The target was the CRISPR-associated protein Csx3 from Cyanobacteriota, or possibly one domain of it: MNSGWSVTTPEQFVEAVQEIEAQLVGSLPILINGRGPVWGYGMLLHAAHPSPAIATYDPRLGYVIVQTHDERFQLGKTIHLS

The starting design was an 88-residue minibinder: MEVALINFPFFKAKGKTFLLANIVKAKTKKEAEEAVEKVVEQQIEVIEKAAEGGEEEEGEDAVSPKEAIEHIKKTDIAKALIALLELA

The predicted pose of the binder on its target:
């Protein structure tokens, strides 16, 4: 499902995260792409806790695995895009 | 296997900050590529619509609509998603 939210405060972002959390029912790896505030990524990672693996974007490194509950994914490993 | 994409452009338009997210569930490389292309088109449309009204604002924690669109086009999201699928 595709959705967009208007968020001007962290409190409003909580509502958007709740919508995303509902869509993340199940055990699937997650790729988080984009540039957002540190607290926004924090909330997304918290909501996506059940995921076996989460990778987040860094413009210099590419995607970095920042959460894993699965031996196939190593914390701190980069997914190179070259 | 299935993966999720949260595309987090976090742009500012009309005095508001926007988060855009898409959940992609794909079992194959072909499905992932098709789904990501569709998501990119959809997000560009949303960003363009949010920018209607001629509003120009600056924010430290958010990007402009133009910057958000450029970031989405520059980022090879499909390759990243496929790499994650191949690891799993």
């Amino acid at each position: 499902m595709n959705s967009g939210w208007s968020v001007t405060t962290p409190e409003q972002f909580v509502e958007a995260v709740q919508e995303i959390e509902a869509q993340l029912v199940g055990s699937l790896p997650i790729l988080i792409n984009g540039r957002g505030p540190v607290w926004g990524y924090g909330m997304l990672l918290h909501a996506a806790h059940p995921s076996p693996a989460i990778a987040t974007y860094d413009p210099r490194l590419g995607y970095v695995i920042v959460q894993t509950h699965d031996e196939r994914f190593q914390l701190g490993k980069t997914i190179h895009l070259s | 296997m299935e993966v999720a994409l949260i595309n987090f452009p976090f742009f500012k338009a009309k005095g508001k900050t926007f988060l855009l997210a898409n959940i992609v569930k794909a079992k194959t490389k072909k499905e992932a590529e098709e789904a990501v292309e569709k998501v990119v088109e959809q997000q560009i449309e949303v960003i363009e619509k949010a920018a209607e009204g001629g509003e120009e604002e600056e924010g430290e924690d958010a990007v402009s609509p133009k910057e958000a669109i450029e970031h989405i086009k520059k980022t090879d999201i499909a390759k990243a998603l496929i790499a994650l699928l191949e690891l799993a």

The site centred on the target strand running from I30 to R35, which paired with the binder's first strand. Side chains from that binder strand reached target helices bearing F13, I20, Y41 and L44. The binder's second strand ran beside target W5 to V7, while its later helices lay against target Y57, Y63 and F73.

All structures and binding changes here were computed, and none was checked by measurement. Each variant was built on the best design so far, called the incumbent, and compared with it. Substitutions always refer to the binder.

Once D76W was introduced, the predicted interaction persisted essentially unaltered. The loop aspartate had only grazed target L81, whereas tryptophan packed against it. Some packing by binder F8 and A80 disappeared, and the starting design remained the incumbent.

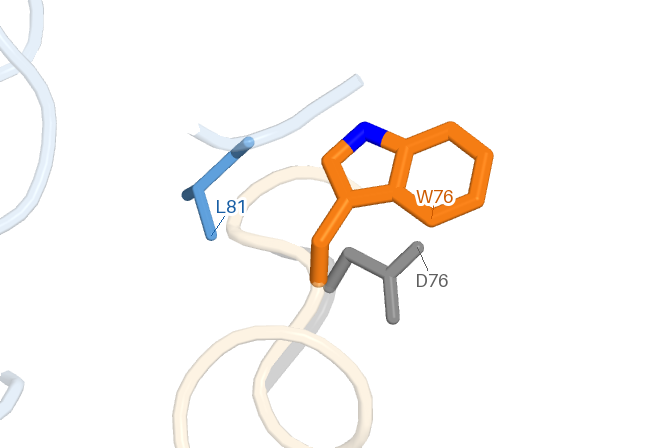
D76W beside target L81, with the old side chain gray, the new one orange and target residues blue, as in all the close-ups. Throughout, dashed lines are the polar contacts of just the one model drawn; the text goes by what most predictions agree on, which may be fewer bonds.

On the next prediction, F18Q with D76V made binding no different, and neither was kept. In the second strand, F18 had rested on target S6, while glutamine just brushed target A16. Valine, like aspartate, scarcely reached target L81. The aromatic ring at 18 appeared dispensable.

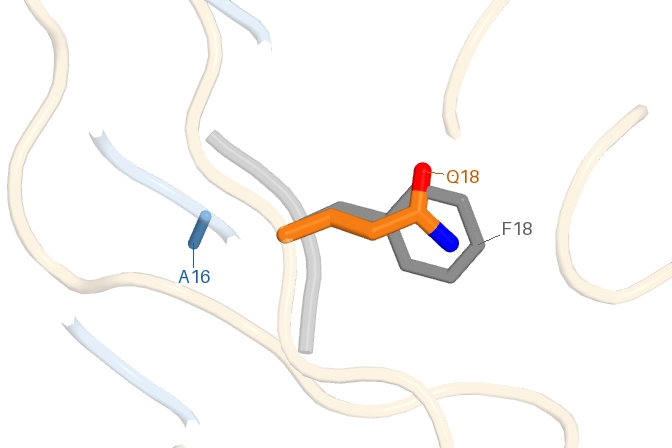
F18Q near target A16, with the old binder laid onto the new pose.

F18R, K25Y and L87A together were expected to leave affinity intact. Arginine made only glancing contact with target W5. Y25, replacing a second-strand lysine with no steady contact, packed on target L28 and hydrogen-bonded to the backbone of target Q23. In the third helix, A87 kept target F73 but lost I79. Gains and losses may have cancelled, and the set was dropped.

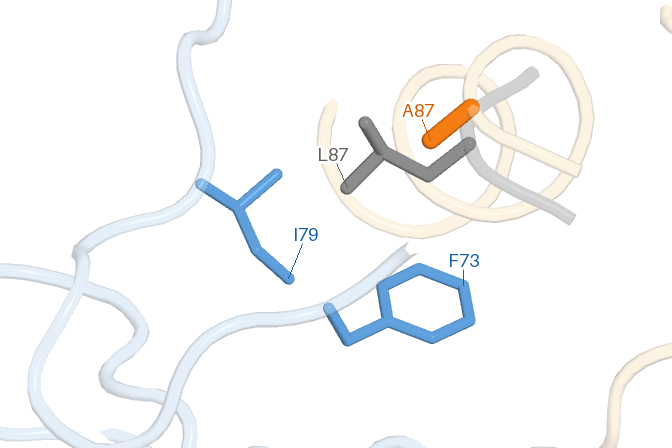
L87A with target F73 and I79.

The L20N variant was predicted to bind on par with the incumbent and was set aside. This second-strand leucine had hardly touched target G4, and asparagine found no steady partner, so there was probably little to lose.

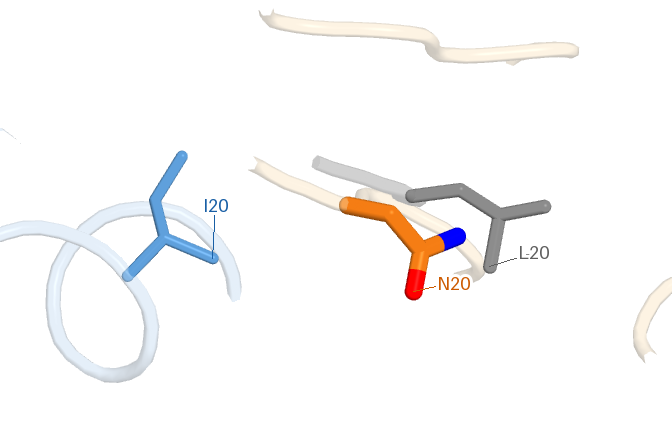
L20N and target I20, with the old binder laid onto the new pose.

The binder carrying I23P matched the incumbent in modelled binding and was not retained. Both side chains packed on target Q23. Proline often disrupts strands, but this part of the second strand seemed to tolerate it.

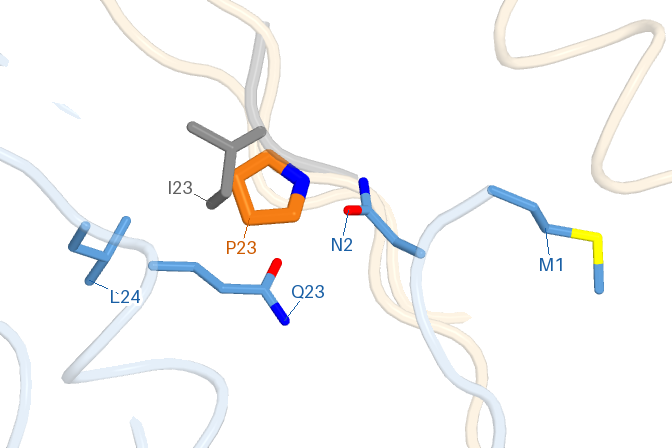
I23P among target M1, N2, Q23 and L24.

Note that P9Y was expected to strengthen the complex greatly. The first-strand proline had barely reached target R35, whereas tyrosine packed on both G34 and R35. A flat ring can lie over the backbone exposed at a glycine and along an arginine side chain, and removing proline may also have eased strand pairing. Elsewhere, binder L19 gained target V7 and binder D61 gained target P37. This variant became the incumbent.

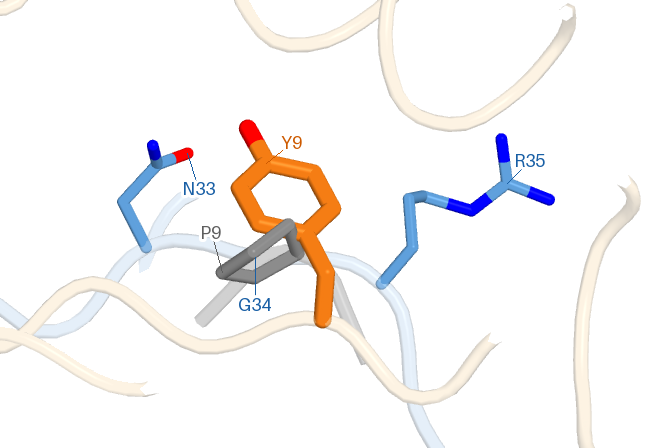
P9Y with target N33, G34 and R35.

Once Y9F and F18L were introduced, the computed interaction stayed much the same. Phenylalanine covered target G34 and R35 as tyrosine had, and position 18 exchanged a marginal contact with target W5 for equally faint ones with V7 and T8. This suggested that the hydroxyl at 9 was not essential, although the incumbent kept its tyrosine.

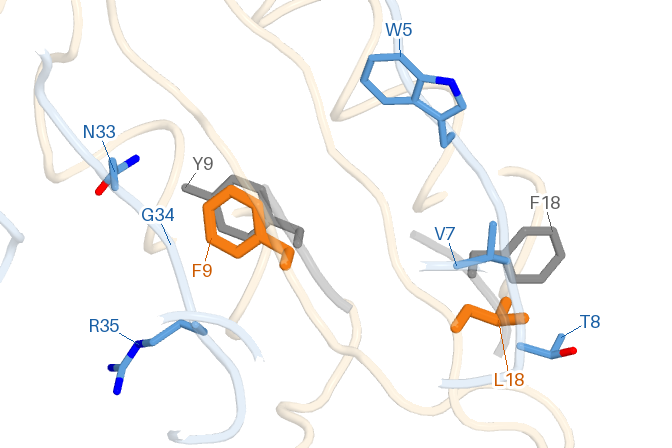
Y9F and F18L with target W5, V7, T8, N33, G34 and R35.

By prediction, Q43M with V63M made binding stronger, and both were carried forward. Position 43, in the first helix, had no steady target contact before or after. In the loop, M63 packed on target R35 as valine had, perhaps fitting it better with a longer, flexible chain. Nearby, binder F8 shifted from target N33 and G34 toward F13 and P37, while binder Y9 traded packing on target R35 for a hydrogen bond to N33. Neither substitution could be credited alone.

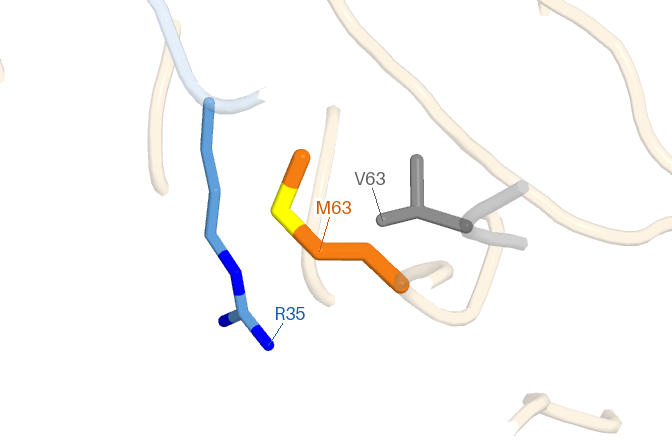
V63M beside target R35.

M1S, F8W and V46Q together were expected to raise affinity, giving a new incumbent. Position 1 had no steady contact in either form. In the first strand, W8 kept phenylalanine's backbone bonds to target N33 and R35 and its packing on F13, G36, P37, G40, Y41 and L44, adding G34 and R35 while losing I32. The broader ring plausibly suited this glycine-lined hollow. In the first helix, Q46 hydrogen-bonded to target S3, where valine had only skimmed S6. The gain belonged to the three as a set.

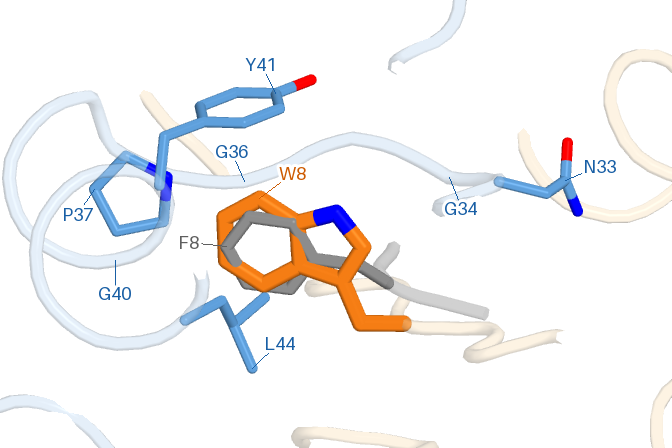
F8W among target N33, G34, G36, P37, G40, Y41 and L44.

The K74P variant was expected to bind about as well as the incumbent and was not adopted. The second-helix lysine had grazed target Y57, and proline made no steady contact. Binder T75 lost target N33 and Y57 while binder D76 and K79 gained target L81, suggesting a local rearrangement with little net effect.

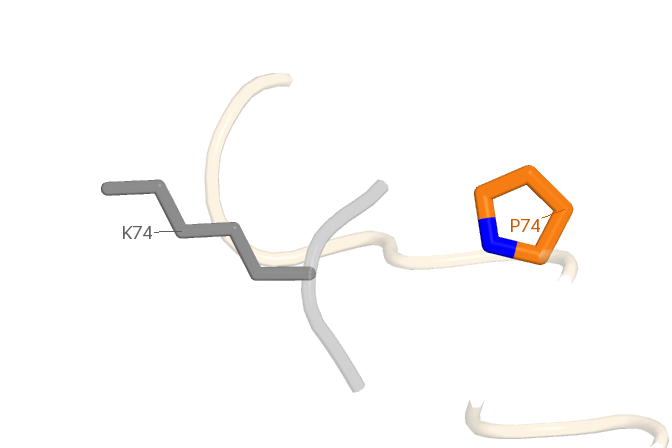
K74P, with the old binder laid onto the new pose and no target residue close enough to draw.

The binder carrying I6M fell far below the incumbent in predicted binding and was rejected. I6 had packed on target I20, I30 and I32 while its backbone bonded to L31 and N33. The variant could not be placed with confidence, so its contacts were unknown. Possibly the branched, strand-favoring isoleucine fitted this hydrophobic cluster in a way that the longer, more flexible methionine could not.

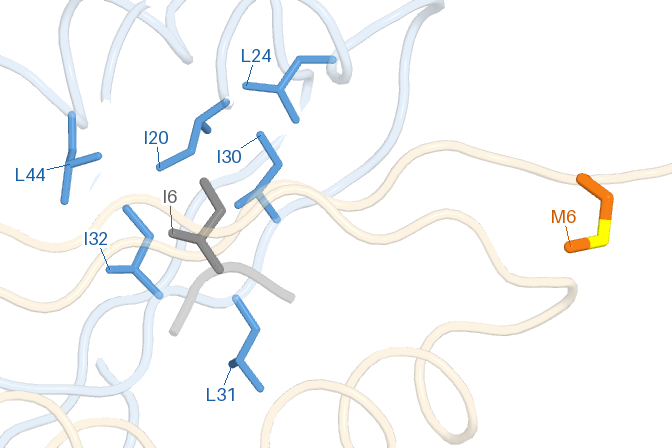
I6M near target I20, L24, I30, L31, I32 and L44, with the variant laid onto the earlier design's pose.

K16N, it should be noted, was expected to leave the complex about as stable. A faint contact between this second-strand lysine and target S6 vanished, so its charge seemed to contribute little. The incumbent stood.

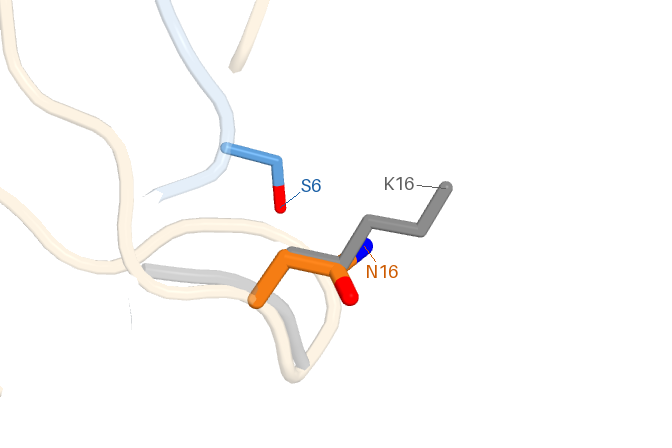
K16N near target S6.

Once A80F was introduced, the modelled interaction held at about the same strength. The third-helix alanine had packed on target L31 and Y63; phenylalanine kept Y63 but exchanged L31 for I79 and L81. Binder H71 and T75 lost some contacts, so the extra bulk seemed to redistribute packing without improving it. Alanine stayed.

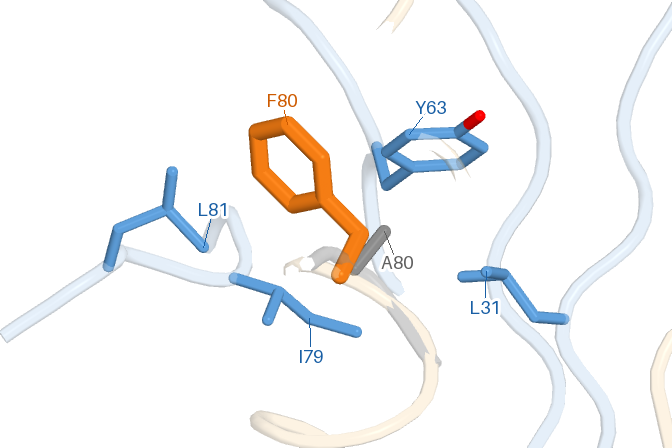
A80F with target L31, Y63, I79 and L81.

On this prediction, A4P with N7D made binding far weaker, and the pair was discarded. In the first strand, A4 had formed backbone bonds with target P29 and L31. Proline, which lacks an amide hydrogen, kept only the L31 pairing, though it packed on I30. D7 still hydrogen-bonded to target N33 but brought a charge to the interface. Binder V3 also lost target P29. Frayed strand pairing was a plausible cause, but the substitutions were not separated.

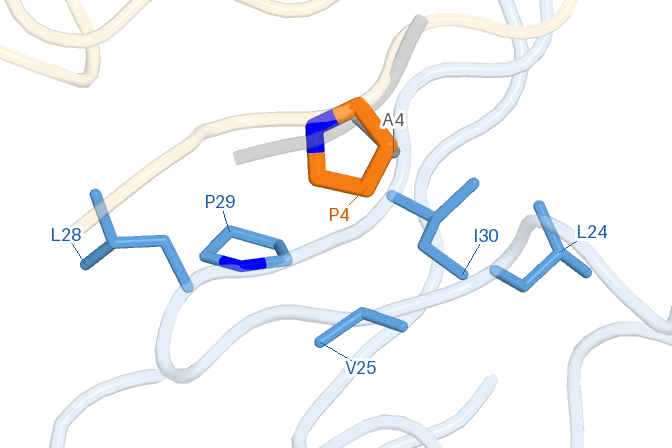
A4P with target L24, V25, L28, P29 and I30.

L87P was expected to leave affinity largely intact and was not kept. Proline retained leucine's packing on target F73 and added R72, while binder A88 lost its contacts with target P29 and R72. The end of the last helix appeared forgiving.

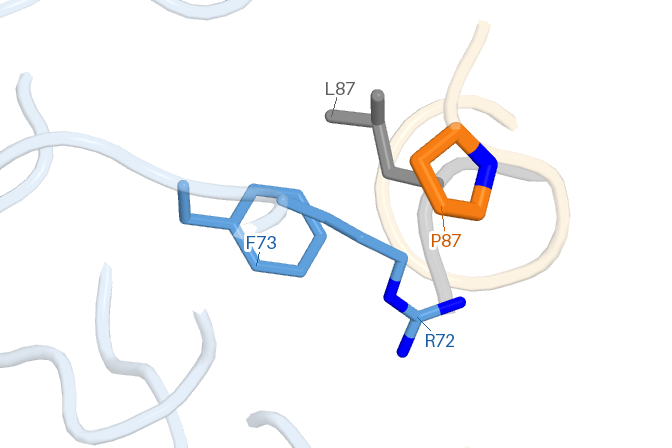
L87P beside target R72 and F73.

The variant combining W8S and D61L was predicted to bind more weakly than the incumbent and was dropped. Serine preserved the backbone bonds to target N33 and R35 but lost all the tryptophan's packing, including that on F13, Y41 and L44. In the loop, leucine packed on target P37 as aspartate had. The emptied hollow was the likelier cause, though D61L could not be excluded.

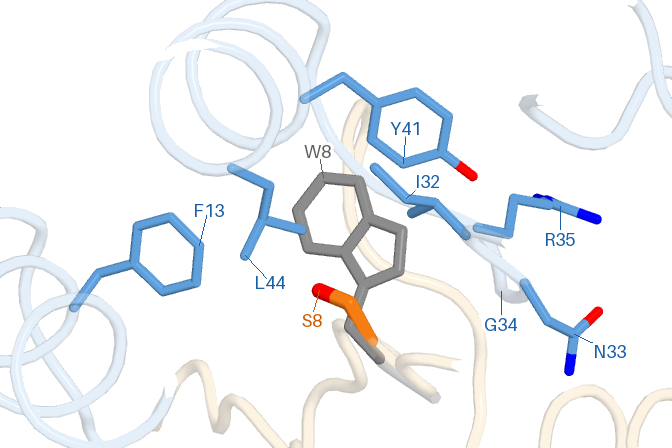
W8S with target F13, I32, N33, G34, R35, Y41 and L44.

The binder carrying L5Q and L87F underperformed the incumbent in computed binding, and neither was retained. In the first strand, glutamine kept leucine's contact with target L31 and added N33, while position 87 still packed on target F73. Binder T75, I77 and A80 lost contacts with target N33 or L31. Since 87 had tolerated other changes, a polar group beside hydrophobic target L31 was the more likely problem.

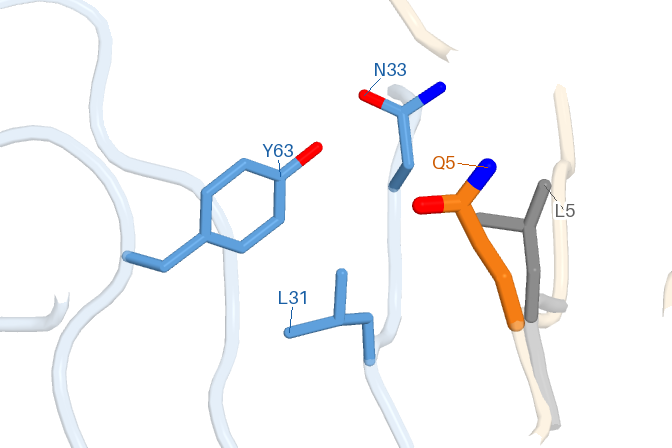
L5Q with target L31, N33 and Y63.

Note that D61T was expected to leave the strength of the complex unchanged. Threonine packed on target P37 just as aspartate had, suggesting that this loop contact needed no negative charge. The incumbent was kept.

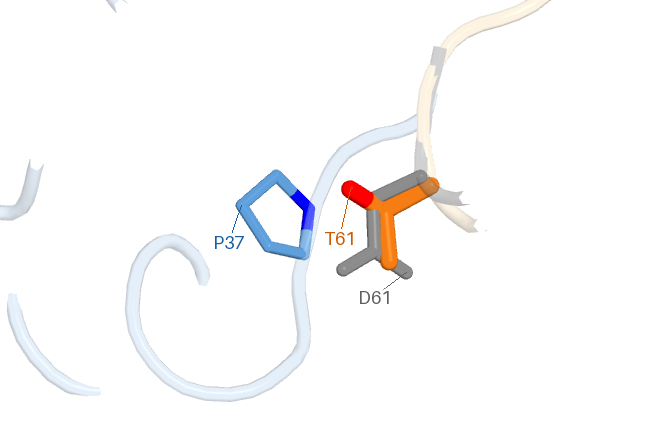
D61T beside target P37.

Once A4V, L5R and L19A were introduced, the predicted interaction weakened sharply, and all were rejected. V4 lost the backbone bond to target P29, as proline had, so a missing amide hydrogen was not the only way to disturb that pairing. R5 kept target L31, added N33 and hydrogen-bonded to Y63, but placed a charge beside a hydrophobic residue. In the second strand, A19 retained target F13 but lost leucine's packing on W5 and V7 and its backbone bond to W5. Any of these changes could have contributed.

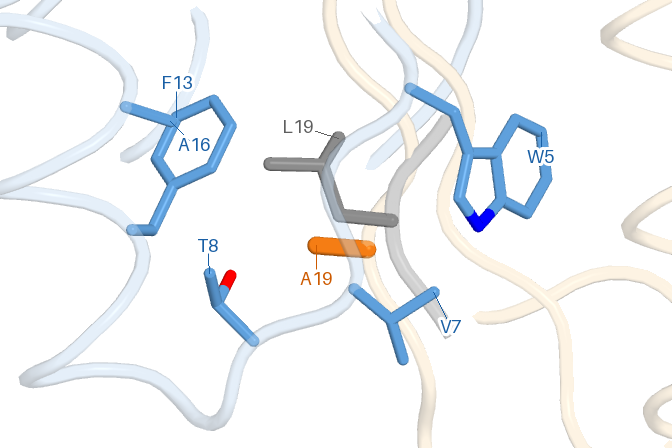
L19A with target W5, V7, T8, F13 and A16.

The best design overall carried M1S, F8W, P9Y, Q43M, V46Q and V63M. It was predicted to bind far better than the start, with a confidently modelled interface: SEVALINWYFFKAKGKTFLLANIVKAKTKKEAEEAVEKVVEQMIEQIEKAAEGGEEEEGEDAMSPKEAIEHIKKTDIAKALIALLELA

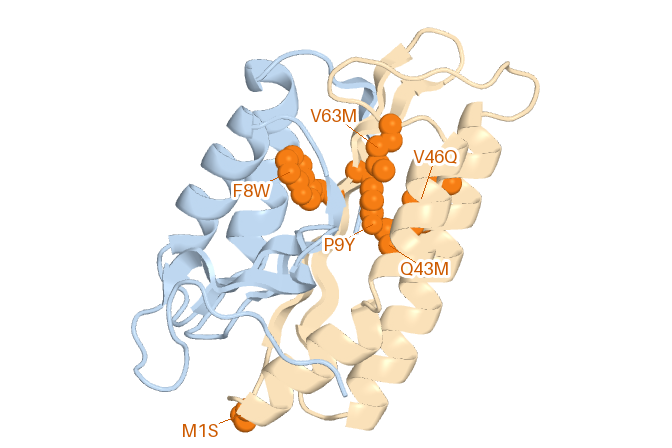
The final complex, with the target pale blue, the binder pale orange and the side chains that differ from the start as orange spheres.

For this target, the predictions favored a binder strand paired continuously along target P29 to R35. Its key side chains were isoleucine at 6 against target I20, I30 and I32, a large aromatic at 8 in the hollow by target F13, G40, Y41 and L44, and an aromatic at 9 over target G34. Binder F10, never varied, extended that packing to target V7, P37 and W39. Evidence from combined substitutions also favored alanine at 4, leucine at 5 against target L31, and leucine at 19 against target W5, V7 and F13. M43, Q46 and M63 arrived in favorable sets, without individual proof.

The predictions argued against methionine at 6 and proline at 9 and, less directly, against proline or valine at 4, polar or charged residues at 5, aspartate at 7, and small side chains at 8 or 19. Changes at binder positions such as 16, 18, 20, 23, 74, 76 and 80 made little computed difference, even when they added contacts. Predicted binding depended most on the paired strand and the fit of its side chains.